# A nanobody against an Opitutae DUF3788 family protein

The target is a DUF3788 family protein from Opitutae, or possibly one domain of it: MPENAFVNCPVPPTEAGVAVALGSAKFVWDEFRATLVREKIADSQVWKTHSPKWGWSLRMLKKKRTIVWLSPGRGEFAALFILGARAVAAARAAKLPRAVVAALDGAPKYPEGTGLRLVVKSPRSLRALRQLATIKAAN

The starting nanobody is: EVQLVESGGGVVQPGGSLRLSCVASRILDRGRGMAWYRQTPGNQRDWLATITSDGTTFYADSVKGRFTVSRDNAKNTVYLQMNSLRPEDTALYYCRDSTGDYWGQGTLVTVSS

Numbering is sequential along each chain and follows no antibody scheme. All structures and binding effects here are model predictions, which experiments might not bear out.

The site is mostly helical. Target F27 lies against binder A35 and T50, CDR2 meets the target's acidic E15, D30 and E31 and basic R38, and CDR3 reaches target P123 and R124. Framework residues Y37 and W47 cover target A19, S24 and K26. Substitutions are always in the binder.

## The CDR loops around target E31

The first variant, G33H with S53V and G100W, is predicted to bind far worse than the start. No reliable pose emerges. Valine lacks the hydroxyl of S53, which hydrogen-bonds to target E31 and R38, and large rings may not fit where the two glycines graze the target.

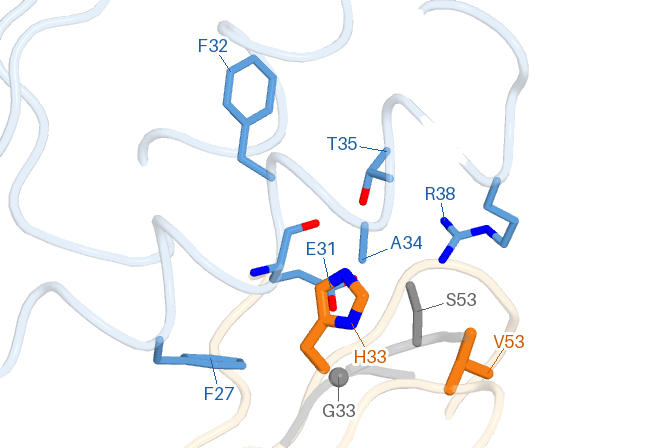
S53V and G33H on the earlier pose near target F27, E31 and R38, with old side chains gray, new ones orange and target residues blue. The close-ups each come from a single predicted structure, whose polar contacts are dashed; the description keeps to bonds found in a majority of the models.

Combining A35M, S98V and D101E also gives much worse predicted binding, with no dependable pose. Methionine may crowd target F27, where A35 packs. Valine brings a nonpolar branch to target E31, while glutamate keeps the charge that pairs D101 with target R124 but changes its reach.

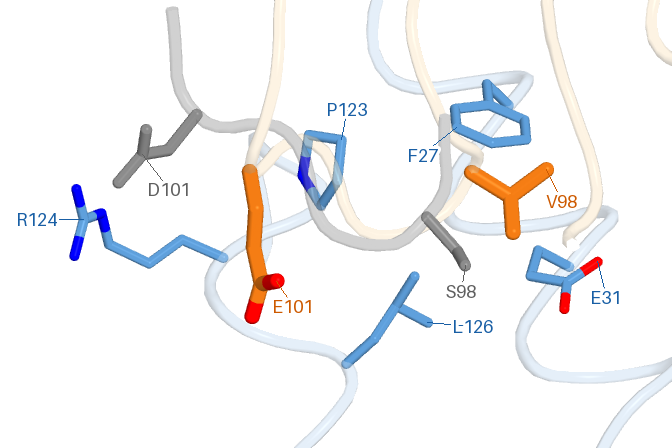
S98V and D101E on the earlier pose, near target E31, P123 and R124.

## The R38 edge and the F27 face

With D54E and R96K, the nanobody is predicted to bind better. D54 hardly reaches target R38, whereas the longer glutamate packs against it and forms a salt bridge. Position 96 moves from target P123 to F27. The pose shifts too: binder W47 gains target E15 and A16, and Y37 loses target S24. The gain belongs to the pair, and this becomes the best design so far.

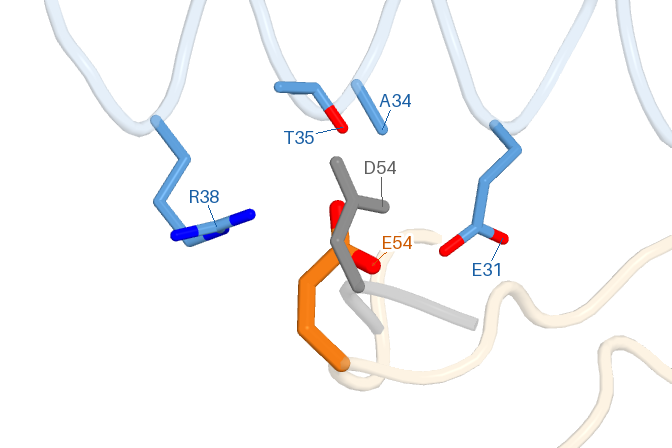
D54E beside target A34 and R38, with the old binder laid onto the new pose.

Adding T56E and the reversion K96R makes predicted binding far worse. T56 had rested on target A34 and K96 on F27, but the variant cannot be placed with confidence. Since the start tolerates R96, suspicion leans toward the new glutamate, which adds charge near an acidic stretch of helix.

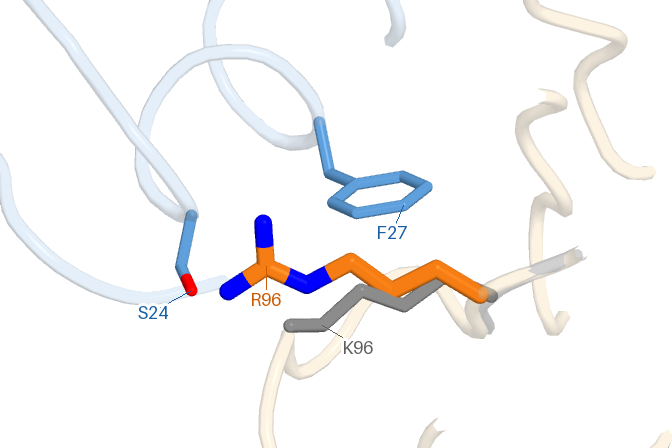
K96R on the earlier pose, near target S24 and F27.

D97N and G100Y together are expected to bind much worse, and their pose is uncertain. D97 only brushes target F27 and G100 has no lasting contact, so the contacts explain little. The shape of CDR3 may be affected.

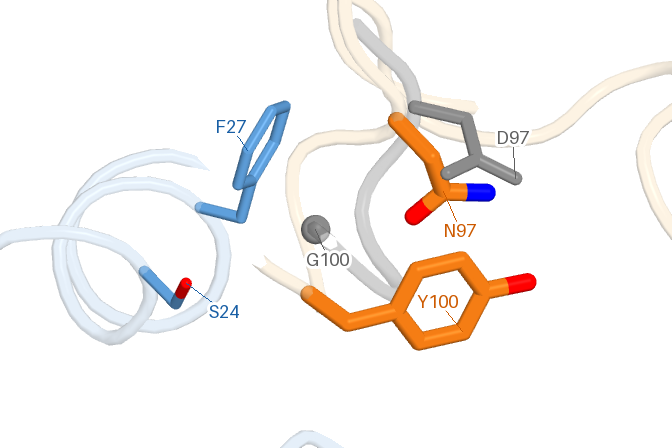
G100Y and D97N on the earlier pose, near target S24 and F27.

A variant carrying T56A, F58L and S98V is likewise predicted to bind far worse. It has no clear pose. All three original residues pack against the target: T56 on A34, F58 on D30 and R33, and S98 now on F27. Trimming the first two may leave that helix poorly covered.

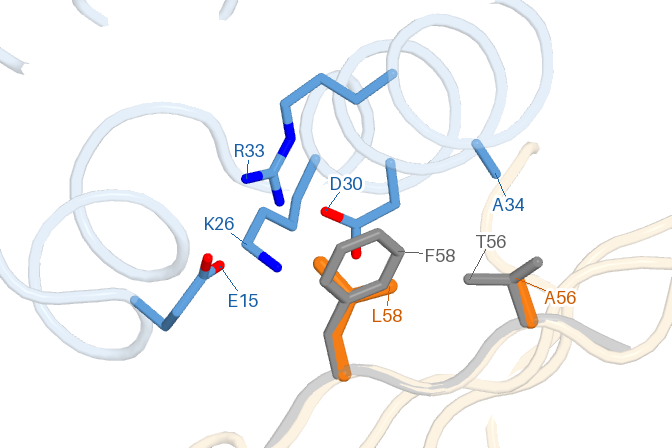
F58L and T56A on the earlier pose, near target D30, R33 and A34.

Next come E54D, K96R and D101K, and predicted binding is better. Aspartate keeps the salt bridge to target R38, R96 only skims F27, and neither residue at 101 holds a steady contact. This is now the best design so far. It differs from the start only by D101K, so lysine appears preferable there, even though the starting aspartate paired with target R124. The contacts do not show why.

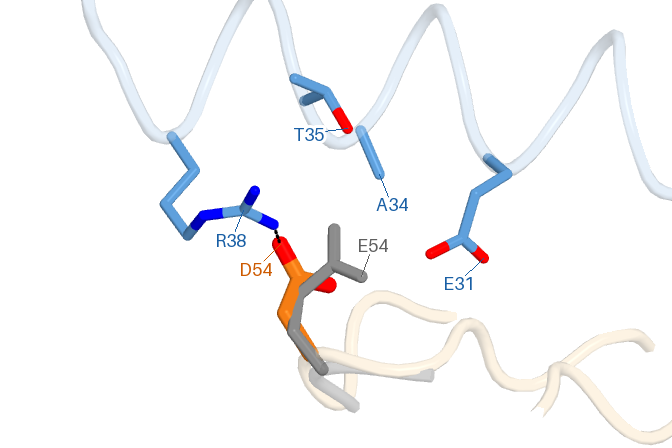
E54D beside target A34, T35 and R38.

## CDR2 and CDR3 along the D30 helix

For F58E with S98K, the prediction is much worse binding, without a trustworthy pose. Glutamate replaces a ring lying on target D30 and R33, and could repel D30. Lysine puts a flexible, charged chain where S98 touches target F27.

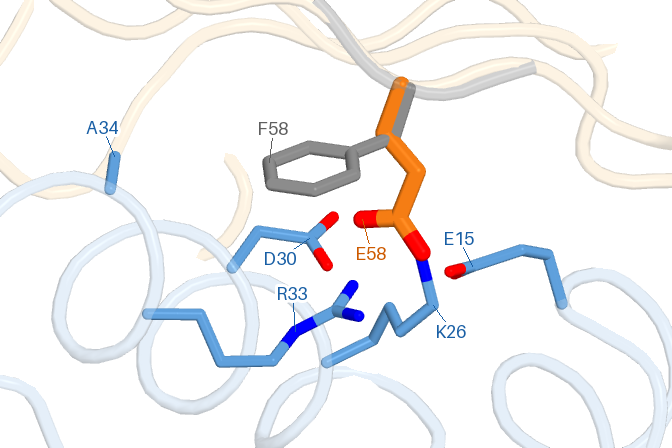
F58E on the earlier pose, near target E15, D30 and R33.

Pairing S53P with Y59W is predicted to bind far worse and yields no convincing pose. S53 hydrogen-bonds to target E31 through both backbone and side chain, and proline has neither an amide hydrogen nor a hydroxyl to offer. Y59 scarcely touches target E15, leaving the tryptophan's role unclear.

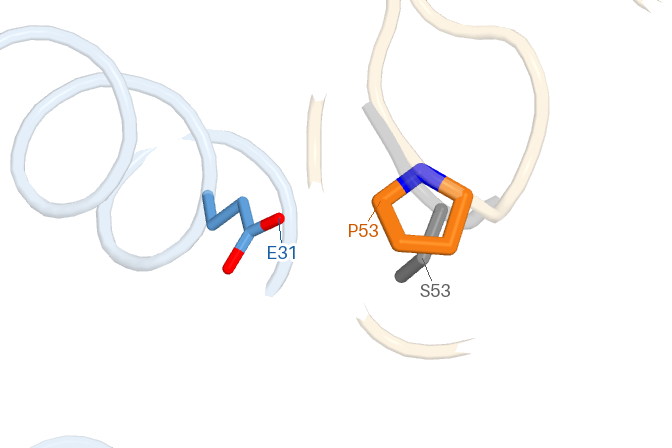
S53P beside target E31.

D54E returns alongside R96V, and modelled binding is much worse. A pose survives, in which E54 packs on target R38 without the salt bridge that D54 made. V96, like arginine, only grazes target F27. E54 did form that bridge in the variant with K96, so its value seems to depend on the rest of the binder.

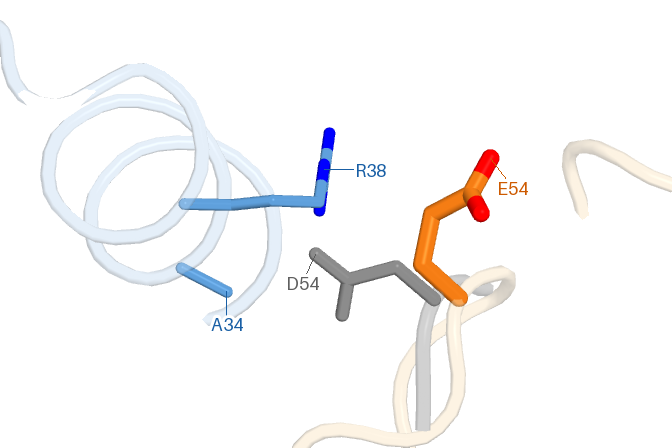
D54E beside target A34 and R38.

The trio G33Q, S53G and S98A is predicted to bind far worse, with no settled pose. Both serines lose their hydroxyls, including the one at 53 that bonds to target E31. Glutamine also adds bulk where G33 skims target F27 and E31.

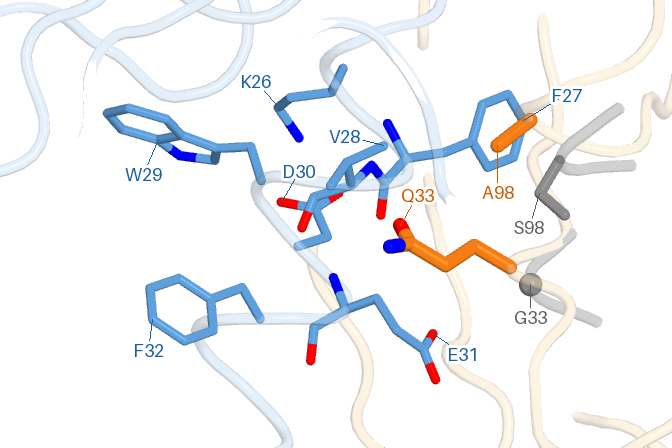
G33Q and S98A on the earlier pose, near target F27, D30 and E31.

F58H with S98W gives better predicted binding. Histidine keeps a ring against target D30 and adds a hydrogen bond to E15. Where serine touched target F27, tryptophan packs against E31, T35, L126, R127 and R130 and hydrogen-bonds to E31. Its broad ring suits leucine and the long stems of arginines, while its NH suits a carboxylate.

The pose shifts, letting the backbones of binder G31 and G33 bond to target R38 and E31 respectively. Binder W47 loses target E15 and A16, and binder R32 comes close to the like-charged target R127. The two substitutions share the credit and are carried forward in the best design so far.

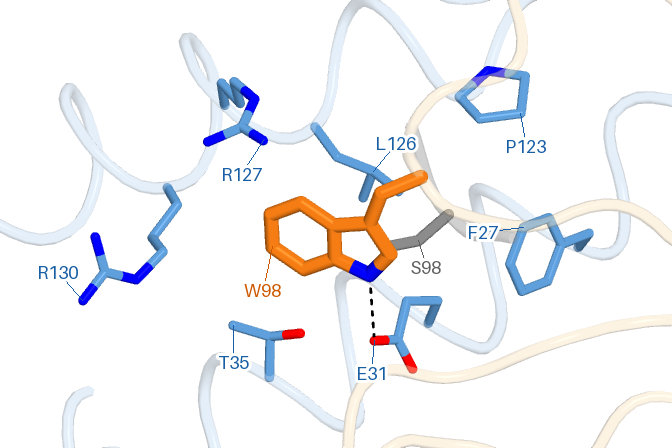
S98W among target E31, T35, L126, R127 and R130, with the old binder laid onto the new pose.

## CDR1 and the neighbouring loops

With S53E, W98K and K101Q, predicted binding is far worse and no firm pose remains. Lysine gives up the tryptophan's broad packing and could be repelled by target R127 and R130. Glutamate at 53 would face the like-charged target E31. K101 had only grazed target R124.

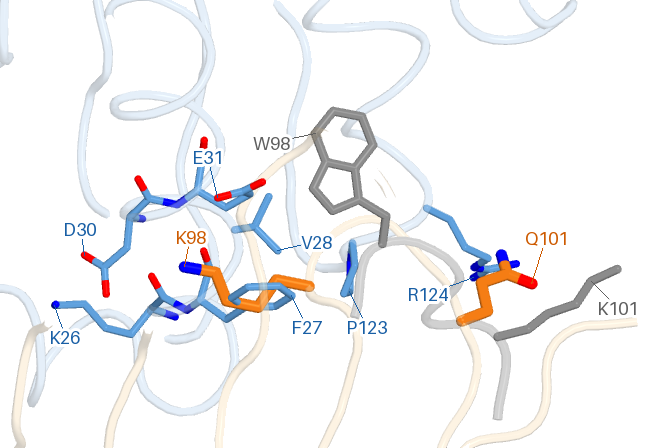
W98K and K101Q on the earlier pose, near target F27, E31 and R124.

A35V plus D97P is expected to bind much worse, again without a reliable pose. Valine, like methionine earlier, may be too large for the spot where A35 meets target F27. D97 makes only glancing contact with target F27 and P123, but proline could distort the backbone beside W98.

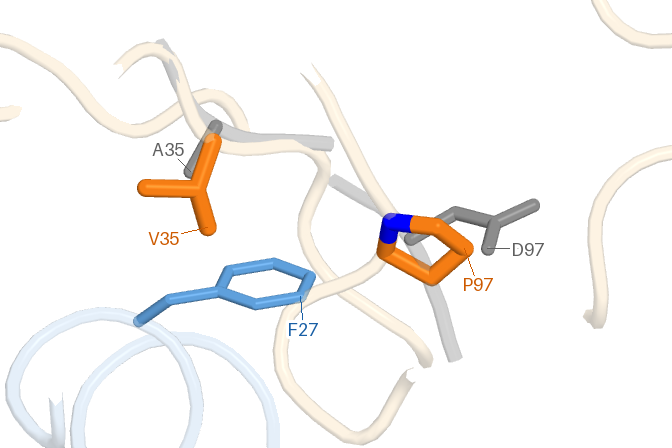
A35V and D97P on the earlier pose, beside target F27.

Introducing M34S and S53R leads to far worse predicted binding and an unresolved pose. M34 hardly touches target F27 and probably supports the nanobody's core. Arginine may be too bulky to nestle against target E31 and R38 as S53 does, and it shares R38's charge.

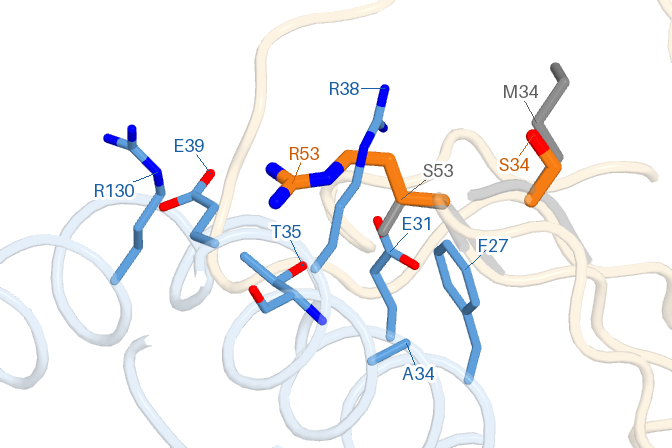
S53R and M34S on the earlier pose, near target F27, E31 and R38.

R32P, S53V and D54P together are predicted to bind far worse, with no credible pose. Replacing R32 removes a positive charge near target R127, but its proline sits between two glycines whose backbones bond to the target. Valine and the other proline may disturb the turn where S53 holds target E31 and R38 and D54 rests on A34.

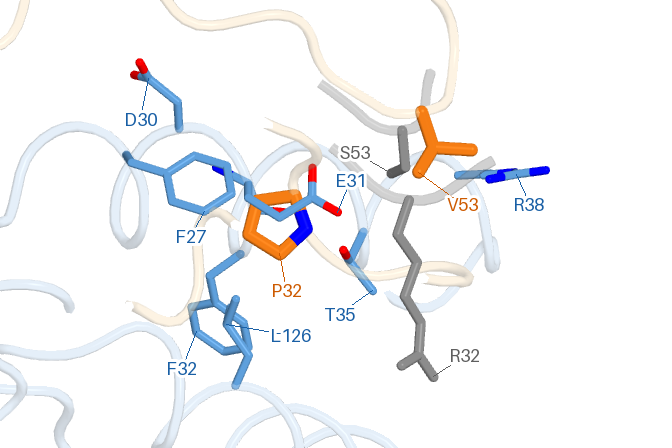
S53V and R32P on the earlier pose, near target E31, T35 and R38.

## The whole interface

The best design overall carries F58H, S98W and D101K. It has a confidently modelled interface and is predicted to bind far better than the start.

Its sequence is: EVQLVESGGGVVQPGGSLRLSCVASRILDRGRGMAWYRQTPGNQRDWLATITSDGTTHYADSVKGRFTVSRDNAKNTVYLQMNSLRPEDTALYYCRDWTGKYWGQGTLVTVSS

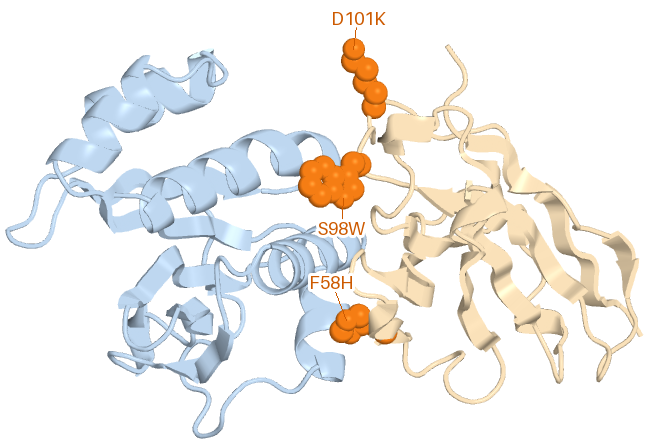
The final complex, with the target pale blue, the binder pale orange and side chains that differ from the start as orange spheres.

The predictions favor a binder that surrounds target E31 with hydrogen bonds, here from G33, S53 and W98. They favor a large aromatic at 98 to reach target L126, R127 and R130, together with a polar ring at 58 to meet target E15 and D30. Small residues fit along the central helix: A35 and T50 on target F27, and T52 on D30 and A34. Framework Y37 and W47 complete the interface. Lysine is preferred to aspartate at 101, and the salt bridge from 54 to target R38 appears dispensable, since the final design lacks it.

The predictions argue against replacing S53, enlarging G33, A35 or G100, putting lysine or valine at 98, and adding prolines to these loops. Each such change came with other substitutions, so these cautions are inferences from combinations.